# Nanobody variants against a DUF4279 domain-containing protein

Our target is a DUF4279 domain-containing protein from Pseudomonadota.

Target sequence: MGLINRCEASIRLFGDDLIPEEVCRLFGHFPSKAWMKGYQYTTSSGATVLRKTGAWILDADLSETGDFDGQISQLLAQIPIGTDVWLELGKRFEIDIYCGWFMHGSSEGVAISPQSLLMLGERNIALSVEIYASFNDE

Starting nanobody, numbered sequentially along the chain: EVQLVESGGGLVQPGGSLTLSCAASGSLFSFTALAWYRQAPGKKRELVAGILSSDETIYMDSVKGRFTISRDNAKNSVYLQMNSLRAEDTAVYYCAAIRIKPAYQIYWGQGTLVTVSS

Every verdict on binding comes from a score for a predicted interface, so structures and outcomes alike are computed, not measured.

## CDR3 and the surface around target Phe30

We begin in the binder's CDR3 loop, with phenylalanine in place of Lys101 and isoleucine in place of Pro102. By the score, this is inferior to the parent sequence, our name for the best design so far. In the parent, Lys101 rests against target Met36, while Pro102 touches target Tyr39 and shares a backbone hydrogen bond with Met36. The variant cannot be placed reliably on the target. Losing proline's rigidity may unsettle the loop, but we cannot separate the two substitutions.

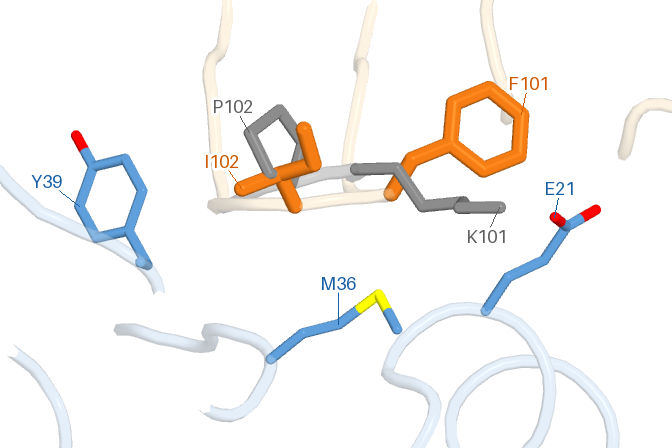
Phe101 and Ile102 replace lysine and proline near target Glu21, Met36 and Tyr39, with old side chains gray, new ones orange and target residues blue. Each close-up shows one of several predicted models, with close polar atoms joined by dashes; only those that persist from model to model count as bonds in the text.

Trial 2 puts valine in place of Ile58, in CDR2, and the result is inferior by the score. The isoleucine lies against target Gly28 and Phe30. Valine is only one carbon smaller, yet the prediction no longer settles on a bound arrangement. Perhaps that carbon is needed to reach this nonpolar patch.

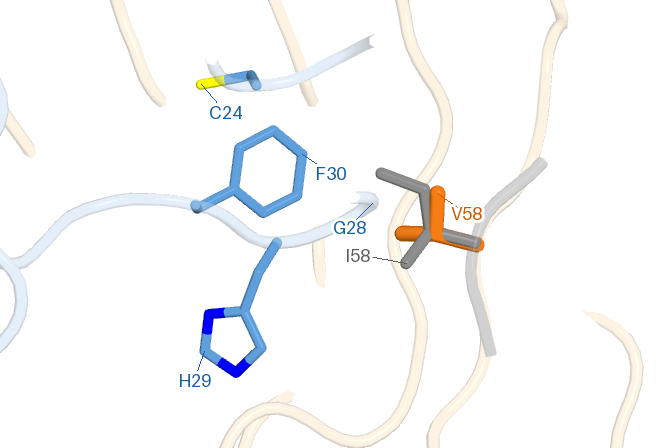
Valine in place of binder Ile58, with target Cys24, Gly28, His29 and Phe30.

Back in CDR3, trial 3 has leucine in place of Ala103. The score rates it inferior. Alanine's methyl group sits against two aromatic target residues, Trp35 and Tyr39. Leucine may be too long for that space, though we have no trustworthy model of the complex in which to check.

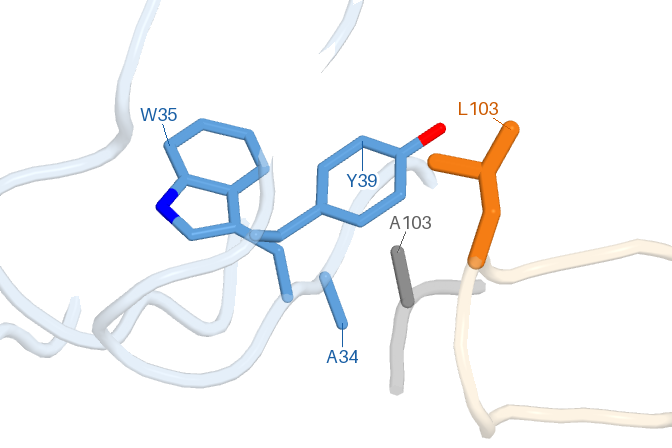
Leucine in place of binder Ala103, beside target Ala34, Trp35 and Tyr39.

Trial 4 combines lysine in place of Ile100 with leucine in place of Pro102, and the pair is inferior by the score. Ile100 normally leans on Pro20 and Glu21 in a target helix, and Pro102 meets target Met36 and Tyr39. The new contacts are uncertain. You might expect lysine to suit a nearby glutamate, but burying a charge can be costly, and the missing proline could equally be responsible.

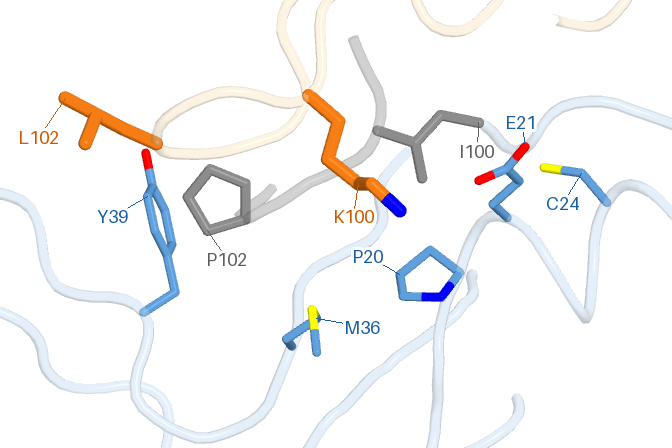
The variant with Lys100 and Leu102, laid onto the earlier design's pose, near target Pro20, Glu21, Cys24, Met36 and Tyr39.

With methionine in place of Ala35, in CDR1, trial 5 is also inferior by the score. The alanine only grazes target Phe30, so a longer side chain could in principle close the gap. The variant has no dependable placement, however, which suggests there is little room to fill.

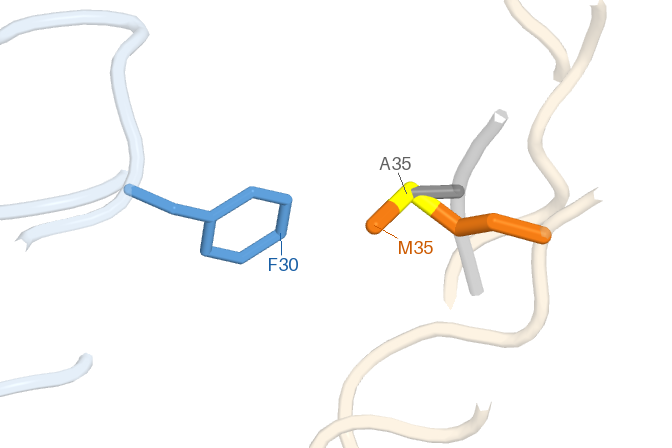
Methionine in place of binder Ala35, next to target Phe30.

## The target's strand and helix

Trial 6 brings asparagine in place of Tyr104, in CDR3, and it comes out about level by the score. Tyrosine contacts target Pro31 and Ala34 and pairs its backbone with that of Ala34, whereas asparagine rests on target Lys33. Elsewhere, binder Ile100 leaves target Glu21, Pro102 loses its hydrogen bond to Met36, and Ala103 leaves Trp35. The contacts do not explain why these losses cost so little. The starting design remains our parent sequence.

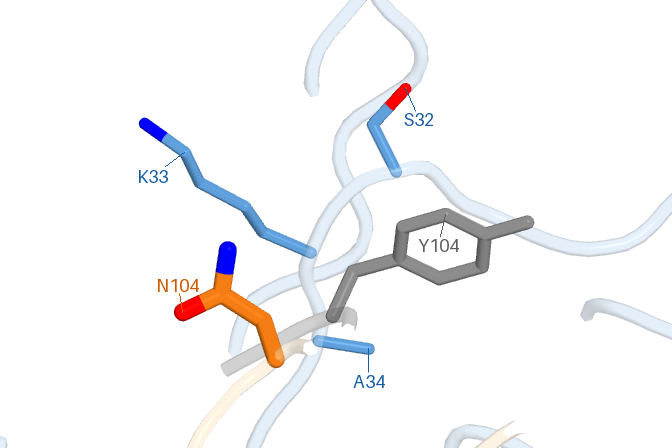
Asparagine in place of Tyr104, with the old binder laid onto the new pose beside target Ser32, Lys33 and Ala34.

In trial 7, CDR2 receives aspartate in place of Ser54. This variant is superior by the score. Serine hardly reaches target Arg25, but aspartate forms a salt bridge with it. The new negative charge also lies near target Glu21, so presumably the attraction outweighs that repulsion. We carry Asp54 forward.

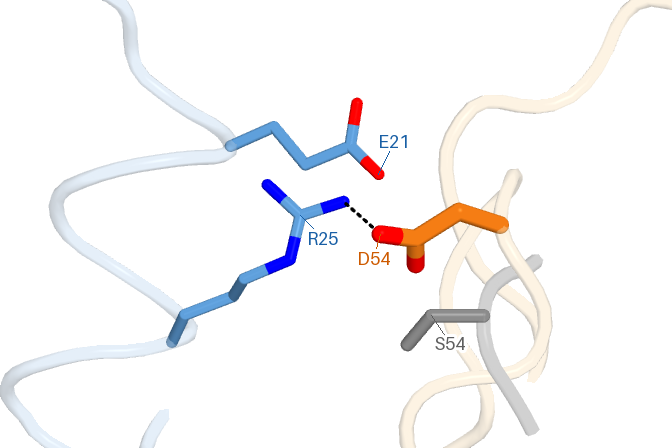
Aspartate in place of binder Ser54, with target Glu21 and Arg25.

## Target Phe30 and the neighbouring helix

Trial 8 puts valine in place of Ala35, and by the score it is far inferior. In the current parent sequence, this CDR1 alanine sits directly against target Phe30. With valine, no convincing complex emerges. Both methionine and valine have now fared worse here, so the likely reading is that the ring leaves space only for a very small residue.

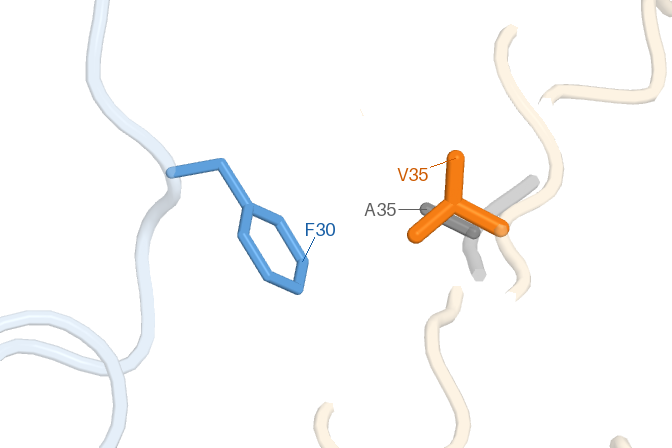
Valine in place of binder Ala35, next to target Phe30.

For trial 9 we have leucine in place of Ile100, in CDR3, which proves far superior by the score. In the parent, isoleucine touches just Pro20 of the target. Leucine keeps that contact and adds Glu21, Cys24, Phe30 and Pro31. These side chains are isomers, so the gain probably comes from shape: branching one carbon farther out seems to let leucine settle between the helix and the Phe30 loop. Leu100 joins the parent sequence.

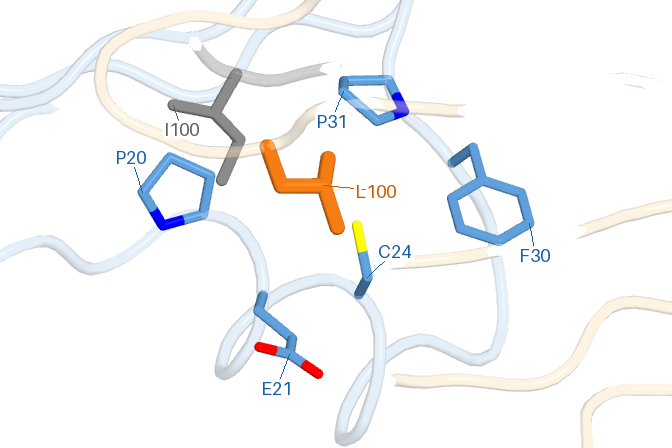
Leucine in place of binder Ile100, among target Pro20, Glu21, Cys24, Phe30 and Pro31.

## Around target Glu21 and Arg25

Trial 10 pairs serine in place of Thr32, in CDR1, with tyrosine in place of Ser53, in CDR2. Together they are inferior by the score. In the parent, Thr32 touches target Glu21, and Ser53 hydrogen bonds to it through both backbone and side chain. Afterwards, Ser32 has no lasting contact and Tyr53 merely leans on the glutamate. Binder Lys101 gains contact with target Met36, and Asp54 is no longer close to Glu21, but apparently that does not repay the losses. Either substitution could be at fault.

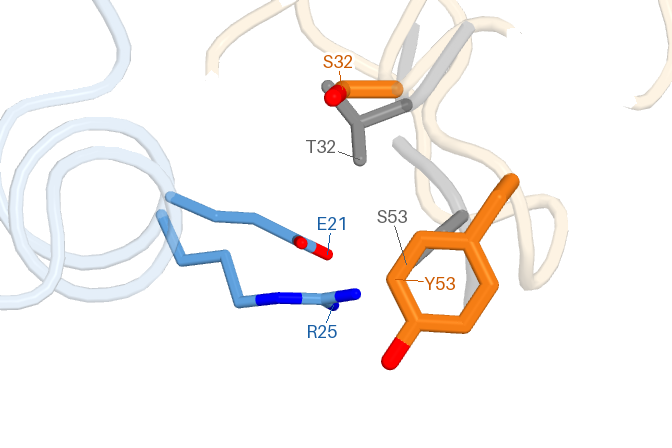
Ser32 and Tyr53 replace the binder's threonine and serine, near target Glu21 and Arg25.

In the same two loops, trial 11 has aspartate in place of Thr32 and phenylalanine in place of Leu52. The score finds this combination superior. Leu52 covers target Arg25 and Phe30, and the broader phenylalanine extends that coverage to Glu21 and Cys24. Asp32, meanwhile, trades threonine's packing for a like charge beside Glu21. Binder Ser53 loses its hydrogen bonds to that glutamate, and Asp54 is no longer near it. The ring's extra packing plausibly outweighs the costs, but neither substitution is tested alone. Both go forward.

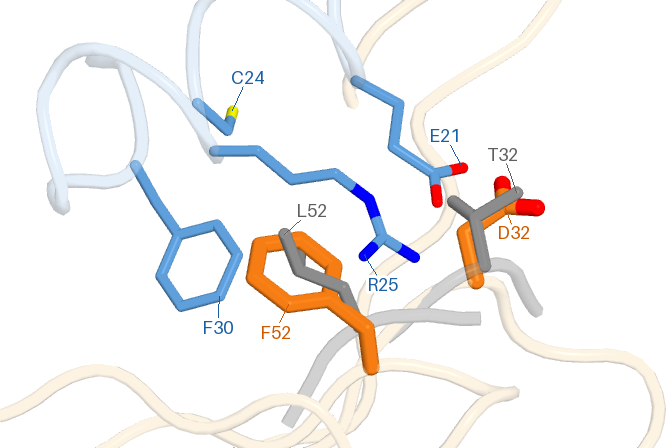
Asp32 and Phe52 replace the binder's threonine and leucine, beside target Glu21, Cys24, Arg25 and Phe30.

## The CDR2 edge and the strand facing CDR3

Trial 12 takes leucine in place of Glu56, in CDR2, and valine in place of Ala103, in CDR3. By the score, little changes. Glu56's salt bridge with target Arg25 gives way to leucine packing on the same residue, while valine keeps alanine's contacts with target Trp35 and Tyr39. Binder Met60 also picks up target His29. The added packing may offset the lost charge pair, and the parent sequence stays as it is.

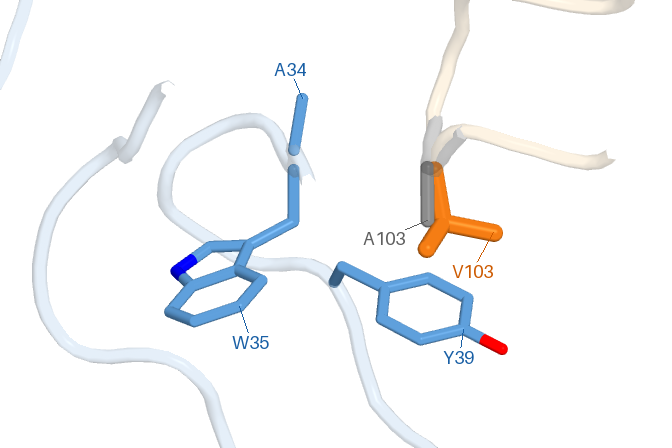
Valine in place of binder Ala103, with target Ala34, Trp35 and Tyr39.

Trial 13 has valine in place of Ala103 on its own, and it roughly ties with the parent by the score. Either residue touches target Trp35 and Tyr39. So this site accepts a little more bulk, and we can infer that Leu56 in the previous trial is close to neutral too. The valine is not kept.

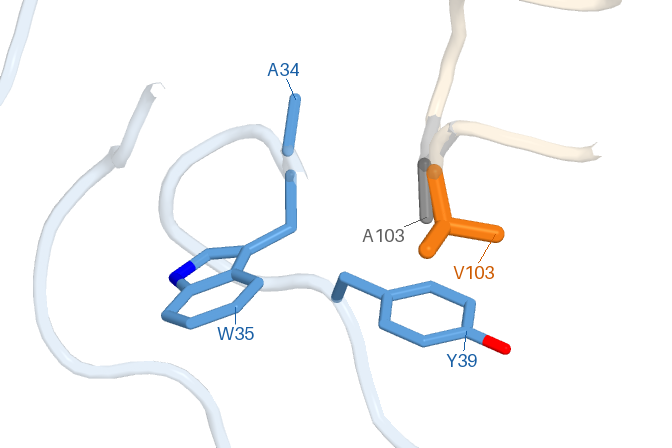
Target Ala34, Trp35 and Tyr39 around the substitution of valine for binder Ala103.

With glycine in place of Asp55 and leucine in place of Tyr104, trial 14 is on a par with the parent by the score. Position 55, in CDR2, makes no consistent contact before or after. In this parent, Tyr104 lies along target Pro31, Ser32, Lys33 and Ala34. Leucine preserves all of that, including the backbone pairing with Ala34, and gives up only tyrosine's hydrogen bond to the Pro31 backbone. Binder Met60 again meets target His29. The aromatic ring appears dispensable, but neither substitution is retained.

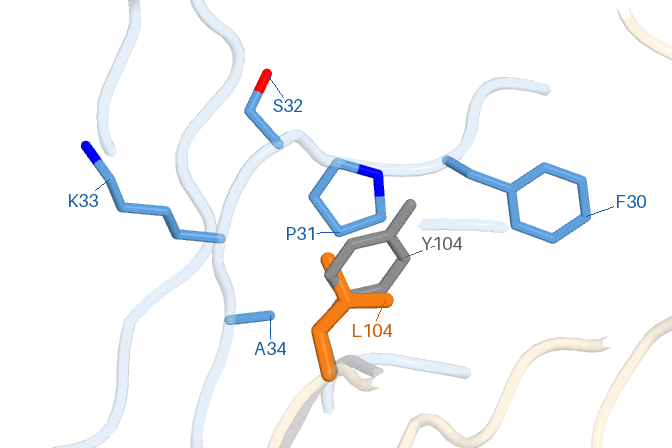
Leucine in place of binder Tyr104, along target Phe30 to Ala34.

Trial 15 puts leucine in place of Ala103 and threonine in place of Tyr104, giving a design that is inferior by the score. Leu103 holds target Tyr39 but loses Trp35. Thr104 keeps the backbone pairing with target Ala34 and adds another hydrogen bond there, yet its packing shrinks to Lys33. New contacts from binder Leu100 to target Pro31 and from Lys101 to Met36 do not rescue it. Trial 3 makes Leu103 a suspect, although threonine may contribute.

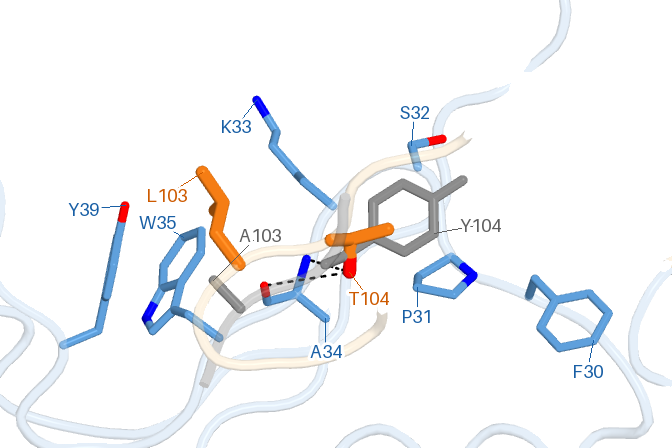
Leu103 and Thr104 replace the binder's alanine and tyrosine, beside target Phe30 to Trp35 and Tyr39.

Trial 16 uses valine in place of Ala103 and leucine in place of Tyr104, and the score judges it about equal to the parent. Valine retains target Trp35 and Tyr39. Leucine loses the hydrogen bond to target Pro31 but still spans Pro31 to Ala34, with the backbone pairing intact. That preserved packing may be why this pair is tolerated. The parent sequence is unchanged.

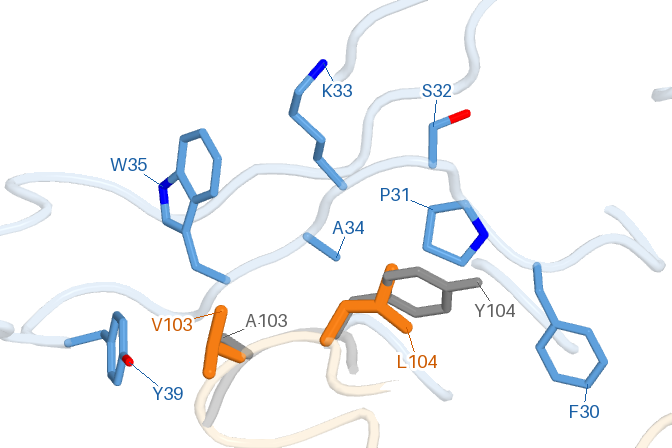
Val103 and Leu104 replace the binder's alanine and tyrosine, beside target Phe30 to Trp35 and Tyr39.

## The interface as a whole

The highest-ranked design is the one from trial 11, carrying Asp32, Phe52, Asp54 and Leu100. It is far superior to the start by the score, and its interface is predicted with confidence.

Here is its sequence: EVQLVESGGGLVQPGGSLTLSCAASGSLFSFDALAWYRQAPGKKRELVAGIFSDDETIYMDSVKGRFTISRDNAKNSVYLQMNSLRAEDTAVYYCAAIRLKPAYQIYWGQGTLVTVSS

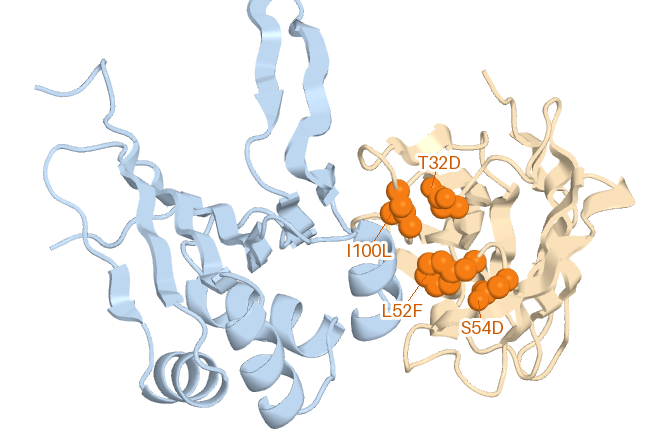
The whole final complex, with the target pale blue, the binder pale orange and the side chains that differ from the start as orange spheres.

So what does this target want from a binder? The predictions favor a closely fitted nonpolar surface around target Phe30, supplied by binder Ala33, Ala35, Leu47, Phe52, Ile58 and Ile98. Keep position 35 small, avoiding valine and methionine, and prefer isoleucine to valine at 58.

Against the helix, they favor leucine at binder position 100, the largest step up in predicted binding, and aspartate at 54 to pair with target Arg25. The second salt bridge, from binder Glu56, seems replaceable. Phe52 and Asp32 are supported only as a pair.

Along the strand, the predictions favor alanine or valine over leucine at binder position 103. At 104, tyrosine and leucine both cover the strand, and even asparagine is tolerated in the starting design. It is prudent to keep Pro102, since both variants lacking it are inferior by the score, although each also carries a second substitution.